Side-chain edits in an antibody Fv against a Ruminococcus PqqD family protein

The antibody covered a surface of this Ruminococcus PqqD family protein formed by helices, adjoining strands and a few loop residues. The helices offered aliphatic side chains among acidic ones and an arginine, while the strands presented glutamines and exposed backbone.

Target sequence: MKLNECFIPHQIDGQAVIVPVAGTEFHGLIQGNKTLSVIAECLTRDVTEEEIVDVLCERFDGDREVIRADVAAAITRLKEIGAIDE

Starting Fv: VH: QVQLVQSGAEVKKPGASVKVSCKASGYTFTIYKIHWVRQAPGQGLEWMGYIDPRDGSTKYNEKFKGKATMTSDTSASTAYMELSSLRSDDTAVYYCARKEGNIWSGLLYWGQGTTVTVSS VL: DIVMTQSPSTLSASVGDRVTITCKASQSIDFHLAWYQQKPGKAPKLLISDATYLTSGVPSRFSGSGSGTEFTLTISSLQPDDFATYFCQQDYDDPWTFGQGTKLEIK

Here is the predicted structure of the unmutated complex.
Amino acid sequence: MKLNECFIPHQIDGQAVIVPVAGTEFHGLIQGNKTLSVIAECLTRDVTEEEIVDVLCERFDGDREVIRADVAAAITRLKEIGAIDE
Amino acid sequence: QVQLVQSGAEVKKPGASVKVSCKASGYTFTIYKIHWVRQAPGQGLEWMGYIDPRDGSTKYNEKFKGKATMTSDTSASTAYMELSSLRSDDTAVYYCARKEGNIWSGLLYWGQGTTVTVSS
Amino acid sequence: DIVMTQSPSTLSASVGDRVTITCKASQSIDFHLAWYQQKPGKAPKLLISDATYLTSGVPSRFSGSGSGTEFTLTISSLQPDDFATYFCQQDYDDPWTFGQGTKLEIK
């Protein structure tokens, strides 16, 4: 899976902002913390959910199951708005 | 589906204590913090703090330190909040709540609230 | 503590009106702001997370905007079901704080 070309990730002060391009059906912003920023970075290429979890576990001091739950929630929200190419 | 079910209403006298329960279901209890929010009659919402069921760690709003004690029982998937040395201004509805996840703002899942009435 | 100030405190409007509620933070909270609706005797209901994201199942007539210190909740065409009290809330810094609330009364 990867981020759809119609959704452009940005990082502002370590926080994630994902902006849809003009003409995209979704007209909002996706904003989130540093965890979302790293997830969006991973999604600039074709990756699996587990690969994203691996990257986060290497970068952050956190419980793997908590990280997996955050990744799953992020992917669910991004799919709901059409931001994920599977 | 995620559910938070709280214990029933309580009527207490000044100086007593009360323990409110919040039973969680529909998710792995240890993954997410349980937050407590208070609402006095006709007033706004106040964040009281949270418990992390994974390790039992807590964070209290300084206003409620010494008043509130938050605990959990992971085997029962239940969070508790005890209020000590009750006074009439502790009369409020007390909610437990949980975020959707750790990335985004907002408390998505709420218990139904527990009314605690303190009267002499 | 970050003080969240809502305006107005009470708002009367008619069905079909466009309604705007403002929330101001005493310091920058970036976009870490949630909006809630609360009806009498009920728990708050999350409407919007992170200033702009409409929670699943919330009617599209609700929208949020803003960043930094000033945020708005807009109802584009007021419905009878929208009678409630609205709260903003920051979770940028501890302690988390709510606005004092805006009571929306329908004429």

All structures and changes in binding described here were computed, and none was measured experimentally. Each step edited the parent, meaning the best design up to that point. Numbering is sequential along each chain. Antibody residues are marked VH or VL, and unmarked residues belong to the target.

In the starting model, CDR-H3 lay against Asn33, Asp70 and their neighbors, and CDR-L1 covered Gln15, Gln31 and Gly32. Both chains converged on Arg77, which formed salt bridges with VH Glu100 and VL Asp50.

Step 1, VH W104F in CDR-H3, gave a predicted gain. The tryptophan had hydrogen-bonded to the backbone of Gln31 and rested against Ala73, Ala74 and Arg77. Phenylalanine gave up that bond and the Ala73 contact but reached Leu36, while VL Tyr53 picked up Phe26 and Ile81. The smaller ring may have seated well enough in this largely nonpolar patch to outweigh the lost bond. The edit was carried forward.

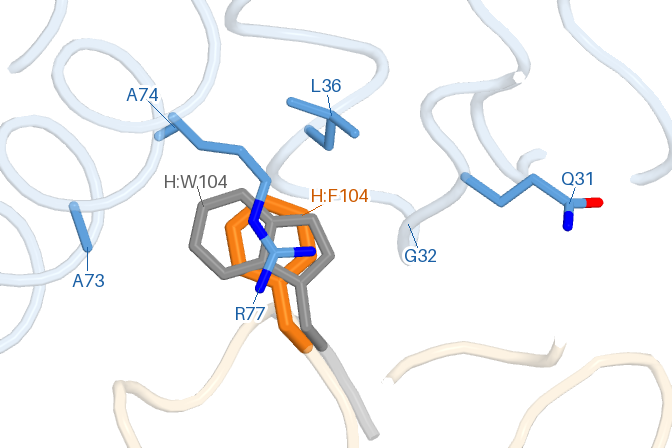
VH W104F, with the old side chain in gray, the new one in orange and target residues including Gln31, Leu36, Ala74 and Arg77 in blue. The close-ups each come from a single predicted structure, whose polar contacts are dashed; the description keeps to bonds found in a majority of the models.

In step 2, VH I103F at the adjacent position was disfavored by the calculation. Isoleucine had touched Asn33, Thr35 and Asp70, and phenylalanine added Leu36, Ile39 and Ala74. A bulky group can touch more residues while fitting less well, so crowding was a plausible cause. The parent kept isoleucine.

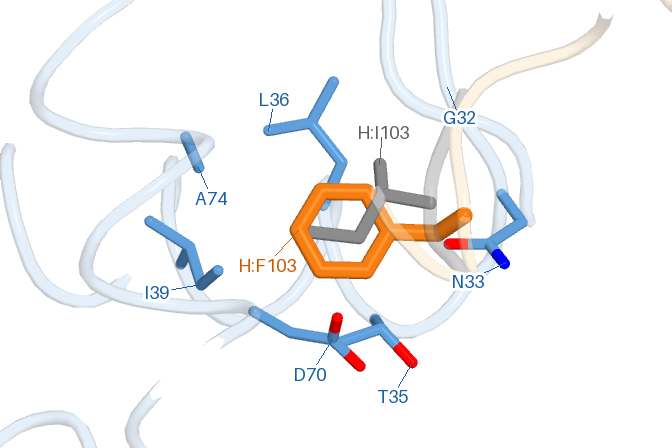
VH I103F among target residues Asn33, Thr35, Leu36, Ile39, Asp70 and Ala74.

Step 3, VL Y53L in CDR-L2, left predicted binding about the same. Leucine retained the tyrosine's contacts with Phe26 and Arg77 but not those with Ile30 and Ile81. Elsewhere, VL hydrogen bonds to Gln15, Gln31 and Arg77 disappeared, while new ones joined VH Tyr32 to Asp70 and VL Ser56 to Glu80. These changes may have offset one another, and tyrosine stayed.

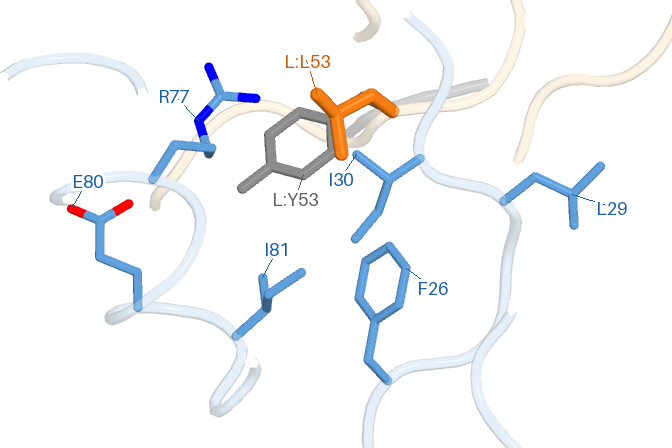
VL Y53L beside target residues Phe26, Ile30, Arg77 and Ile81.

Step 4, VH Y32M in CDR-H1, was expected to hurt. Tyrosine had only grazed Ala69, and methionine made no lasting contact, so the effect was probably indirect. Although some contacts formed elsewhere, hydrogen bonds were lost from VH Asn102 to Asp70, VL His32 to Gln15 and VL Asp50 to Gln31. The edit was dropped.

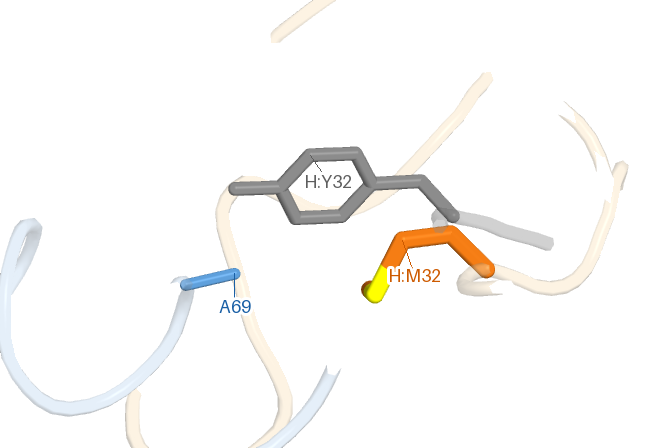
VH Y32M near target residue Ala69.

For step 5, VH G101S in CDR-H3, the calculation predicted a gain. Glycine had lain just within reach of Asp70, and serine only brushed Asp70 and Ala73, although VH Phe104 now met Gln31. Serine allows less backbone freedom than glycine and may have steadied the loop. It joined VH Phe104 in the parent.

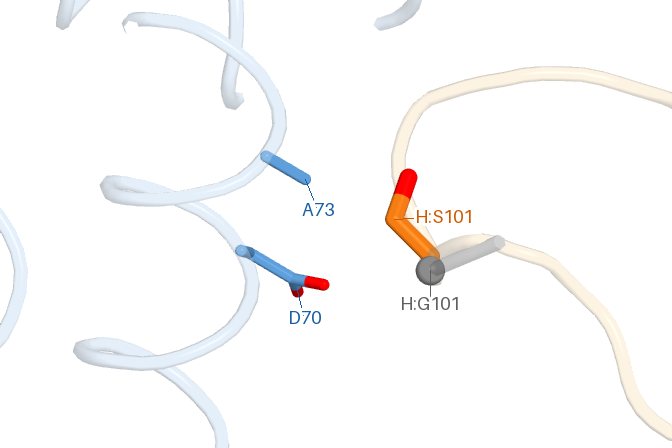
VH G101S with target residues Asp70 and Ala73.

Step 6, VH I31Y in CDR-H1, brought a predicted loss. Isoleucine had sat against Val66 and Ala69, whereas tyrosine lay against Glu65 and Val66. The compact aliphatic side chain perhaps suited this helix surface better, and it was retained.

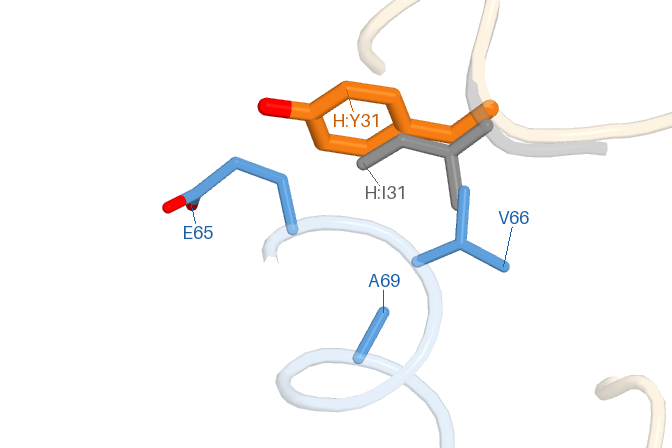
VH I31Y alongside target residues Glu65, Val66 and Ala69.

In step 7, VL F31I in CDR-L1 was disfavored. The phenyl ring had spanned Gln15, Gln31 and Gly32, but isoleucine touched Leu29 instead. VL Asp30 lost its hydrogen bond to Gln15, and the CDR-H3 contacts rearranged. A flat ring can lie over glutamine amides and glycine backbone in a way that a branched chain probably could not. The parent was unchanged.

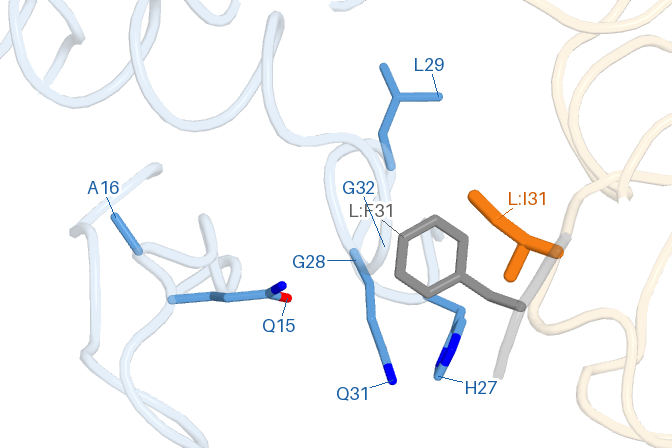
VL F31I with target residues Gln15, Leu29, Gln31 and Gly32.

Step 8 made the edit VL F31N, which was expected to hurt and was not kept. Of the ring's partners, asparagine held only Gln31. VH Phe104 lost its contact with Gln31, VL Asp50 its backbone hydrogen bond to that residue, and VL Tyr53 its contact with Ile30. A small amide apparently could not replace the broad aromatic face.

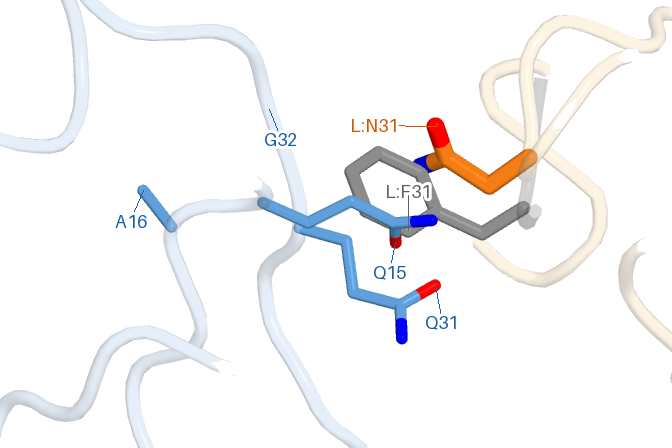
VL F31N facing target residues Gln15, Gln31 and Gly32.

Step 9 repeated VH I103F, now in the parent carrying VH Ser101, and produced a large predicted loss. Isoleucine had nestled against Thr35, Leu36 and Asp70. The variant could not be placed reliably on the target, so its contacts offered no explanation, though a stiffer loop might have had more trouble accommodating the ring. The edit was discarded.

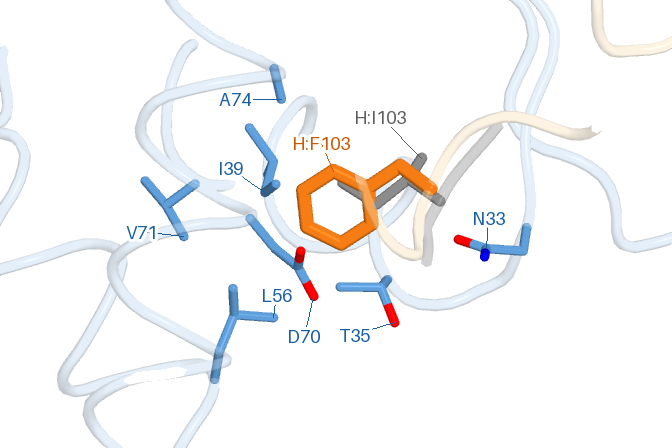
VH I103F with target residues Asn33, Thr35, Ile39, Leu56, Asp70 and Val71.

In step 10, VL Y53R was strongly disfavored by the calculation. In this parent, tyrosine had leaned on Ile30 and Arg77 and hydrogen-bonded to Glu80. Arginine kept only the Arg77 contact, bringing positive charges together, and the salt bridge from VH Glu100 to Arg77 disappeared. Since uncharged leucine had been tolerated here, repulsion was the likely cause. Tyrosine remained.

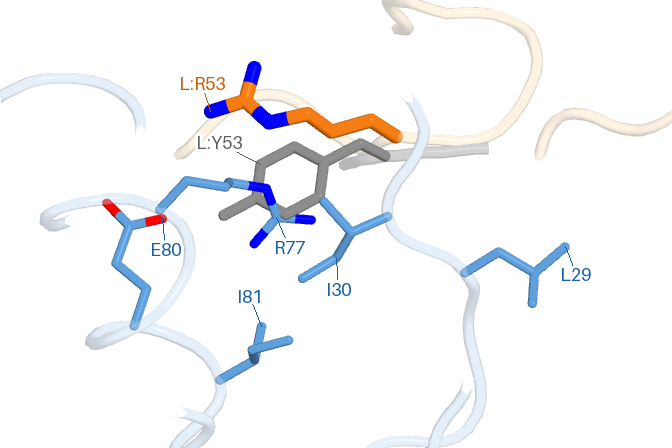
VL Y53R near target residues Ile30, Arg77 and Glu80.

Step 11, VH I103K, was expected to hurt greatly and was set aside. No dependable model of the complex emerged to show what replaced the isoleucine's contacts with Thr35, Leu36 and Asp70. Lysine might seem a natural partner for Asp70, but burying a charge beside Leu36 could have cost more than any pairing returned.

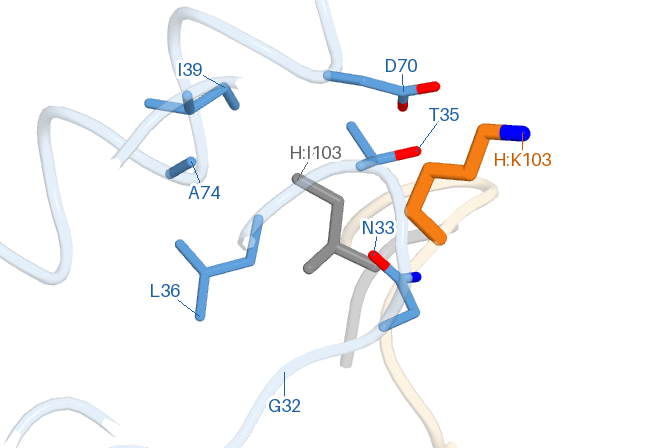
VH I103K among target residues Thr35, Leu36, Ile39 and Asp70.

At step 12, VH Y32H was favored by the calculation. Like tyrosine, histidine merely skimmed Ala69. VH Ser101 settled against Asp70, while VH Phe104 lost touch with Gln31. These shifts did not clearly explain the gain, but the contrast with methionine suggested that a compact ring here supported the neighboring CDR-H3. The variant became the parent.

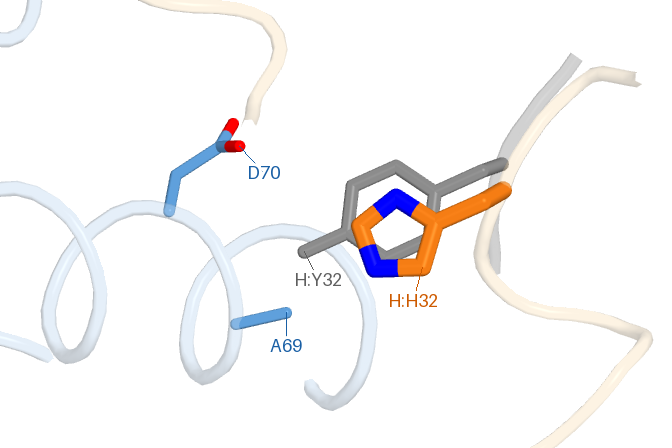
VH Y32H with target residues Ala69 and Asp70.

Step 13, VH I103L, resulted in a predicted loss. Leucine preserved the contacts with Thr35 and Asp70 and added Ala74, so lost contacts were not the explanation. Because leucine and isoleucine are isomers, the result pointed to shape, perhaps a preference for branching next to the backbone. Isoleucine stayed.

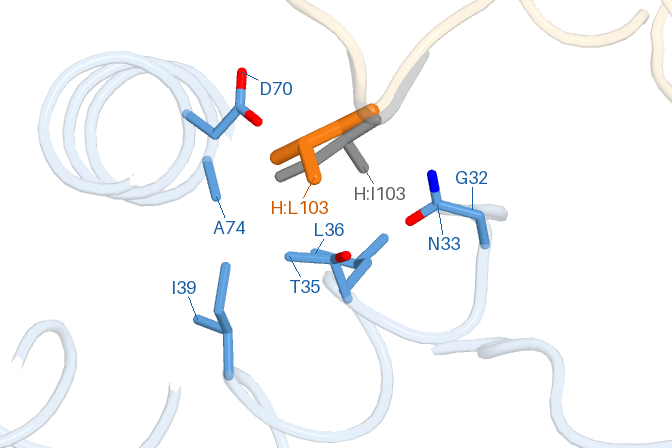
VH I103L beside target residues Thr35, Asp70 and Ala74.

Step 14 returned to VH I31Y, this time next to VH His32, and the calculation disfavored it. Old and new side chains both touched Glu65, leaving no evident reason in the contacts. The outcome agreed with step 6, and the edit was not adopted.

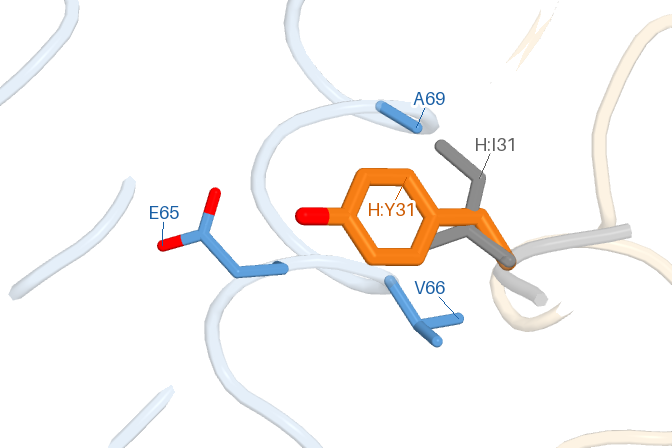
VH I31Y near target residues Glu65, Val66 and Ala69.

Step 15, VL F31V, gave a large predicted loss and was dropped. Valine reached Gln31 but not the ring's other partners, Gln15 and Gly32, and both VL Asp30 and VL His32 lost their hydrogen bonds to Gln15. Together with isoleucine and asparagine, it suggested that the ring both covered the strand surface and helped position the surrounding contacts.

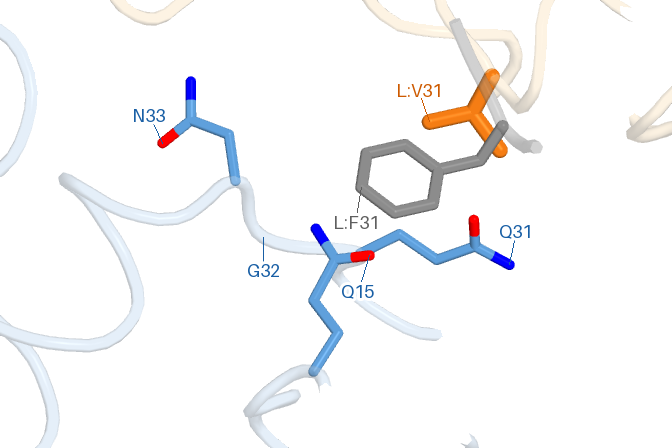
VL F31V with target residues Gln15, Gln31, Gly32 and Asn33.

The best design overall was the parent from step 12, which carried VH W104F, G101S and Y32H. It ranked far above the start in predicted binding, although confidence in its modelled interface was moderate.

Final Fv: VH: QVQLVQSGAEVKKPGASVKVSCKASGYTFTIHKIHWVRQAPGQGLEWMGYIDPRDGSTKYNEKFKGKATMTSDTSASTAYMELSSLRSDDTAVYYCARKESNIFSGLLYWGQGTTVTVSS VL: DIVMTQSPSTLSASVGDRVTITCKASQSIDFHLAWYQQKPGKAPKLLISDATYLTSGVPSRFSGSGSGTEFTLTISSLQPDDFATYFCQQDYDDPWTFGQGTKLEIK

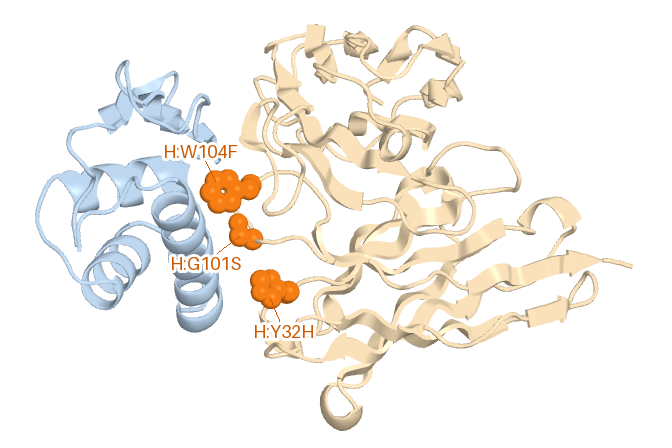
The whole final complex, with the target in pale blue, the Fv in pale orange and side chains that differ from the start as orange spheres.

Against this target, the predictions favored a CDR-H3 with closely fitted nonpolar side chains: VH Ile103 against Thr35 and Asp70, and VH Phe104 against Leu36, Ala74 and Arg77. They also favored the flat ring of VL Phe31 over Gln15, Gln31 and Gly32. At the margins of the interface, they preferred serine at VH 101, histidine at VH 32 and isoleucine at VH 31. The best model also had VH Asn102 hydrogen-bonded to Asn33 and Asp70, and VH Glu100 and VL Asp50 paired with Arg77, though no step tested those antibody positions.

The calculations argued against a positive charge at VL 53 beside Arg77, where tyrosine and leucine fared about equally, against smaller nonaromatic residues at VL 31, and against added bulk, charge or altered branching at VH 103. On this surface, side-chain shape appeared to matter more than how many residues a side chain touched.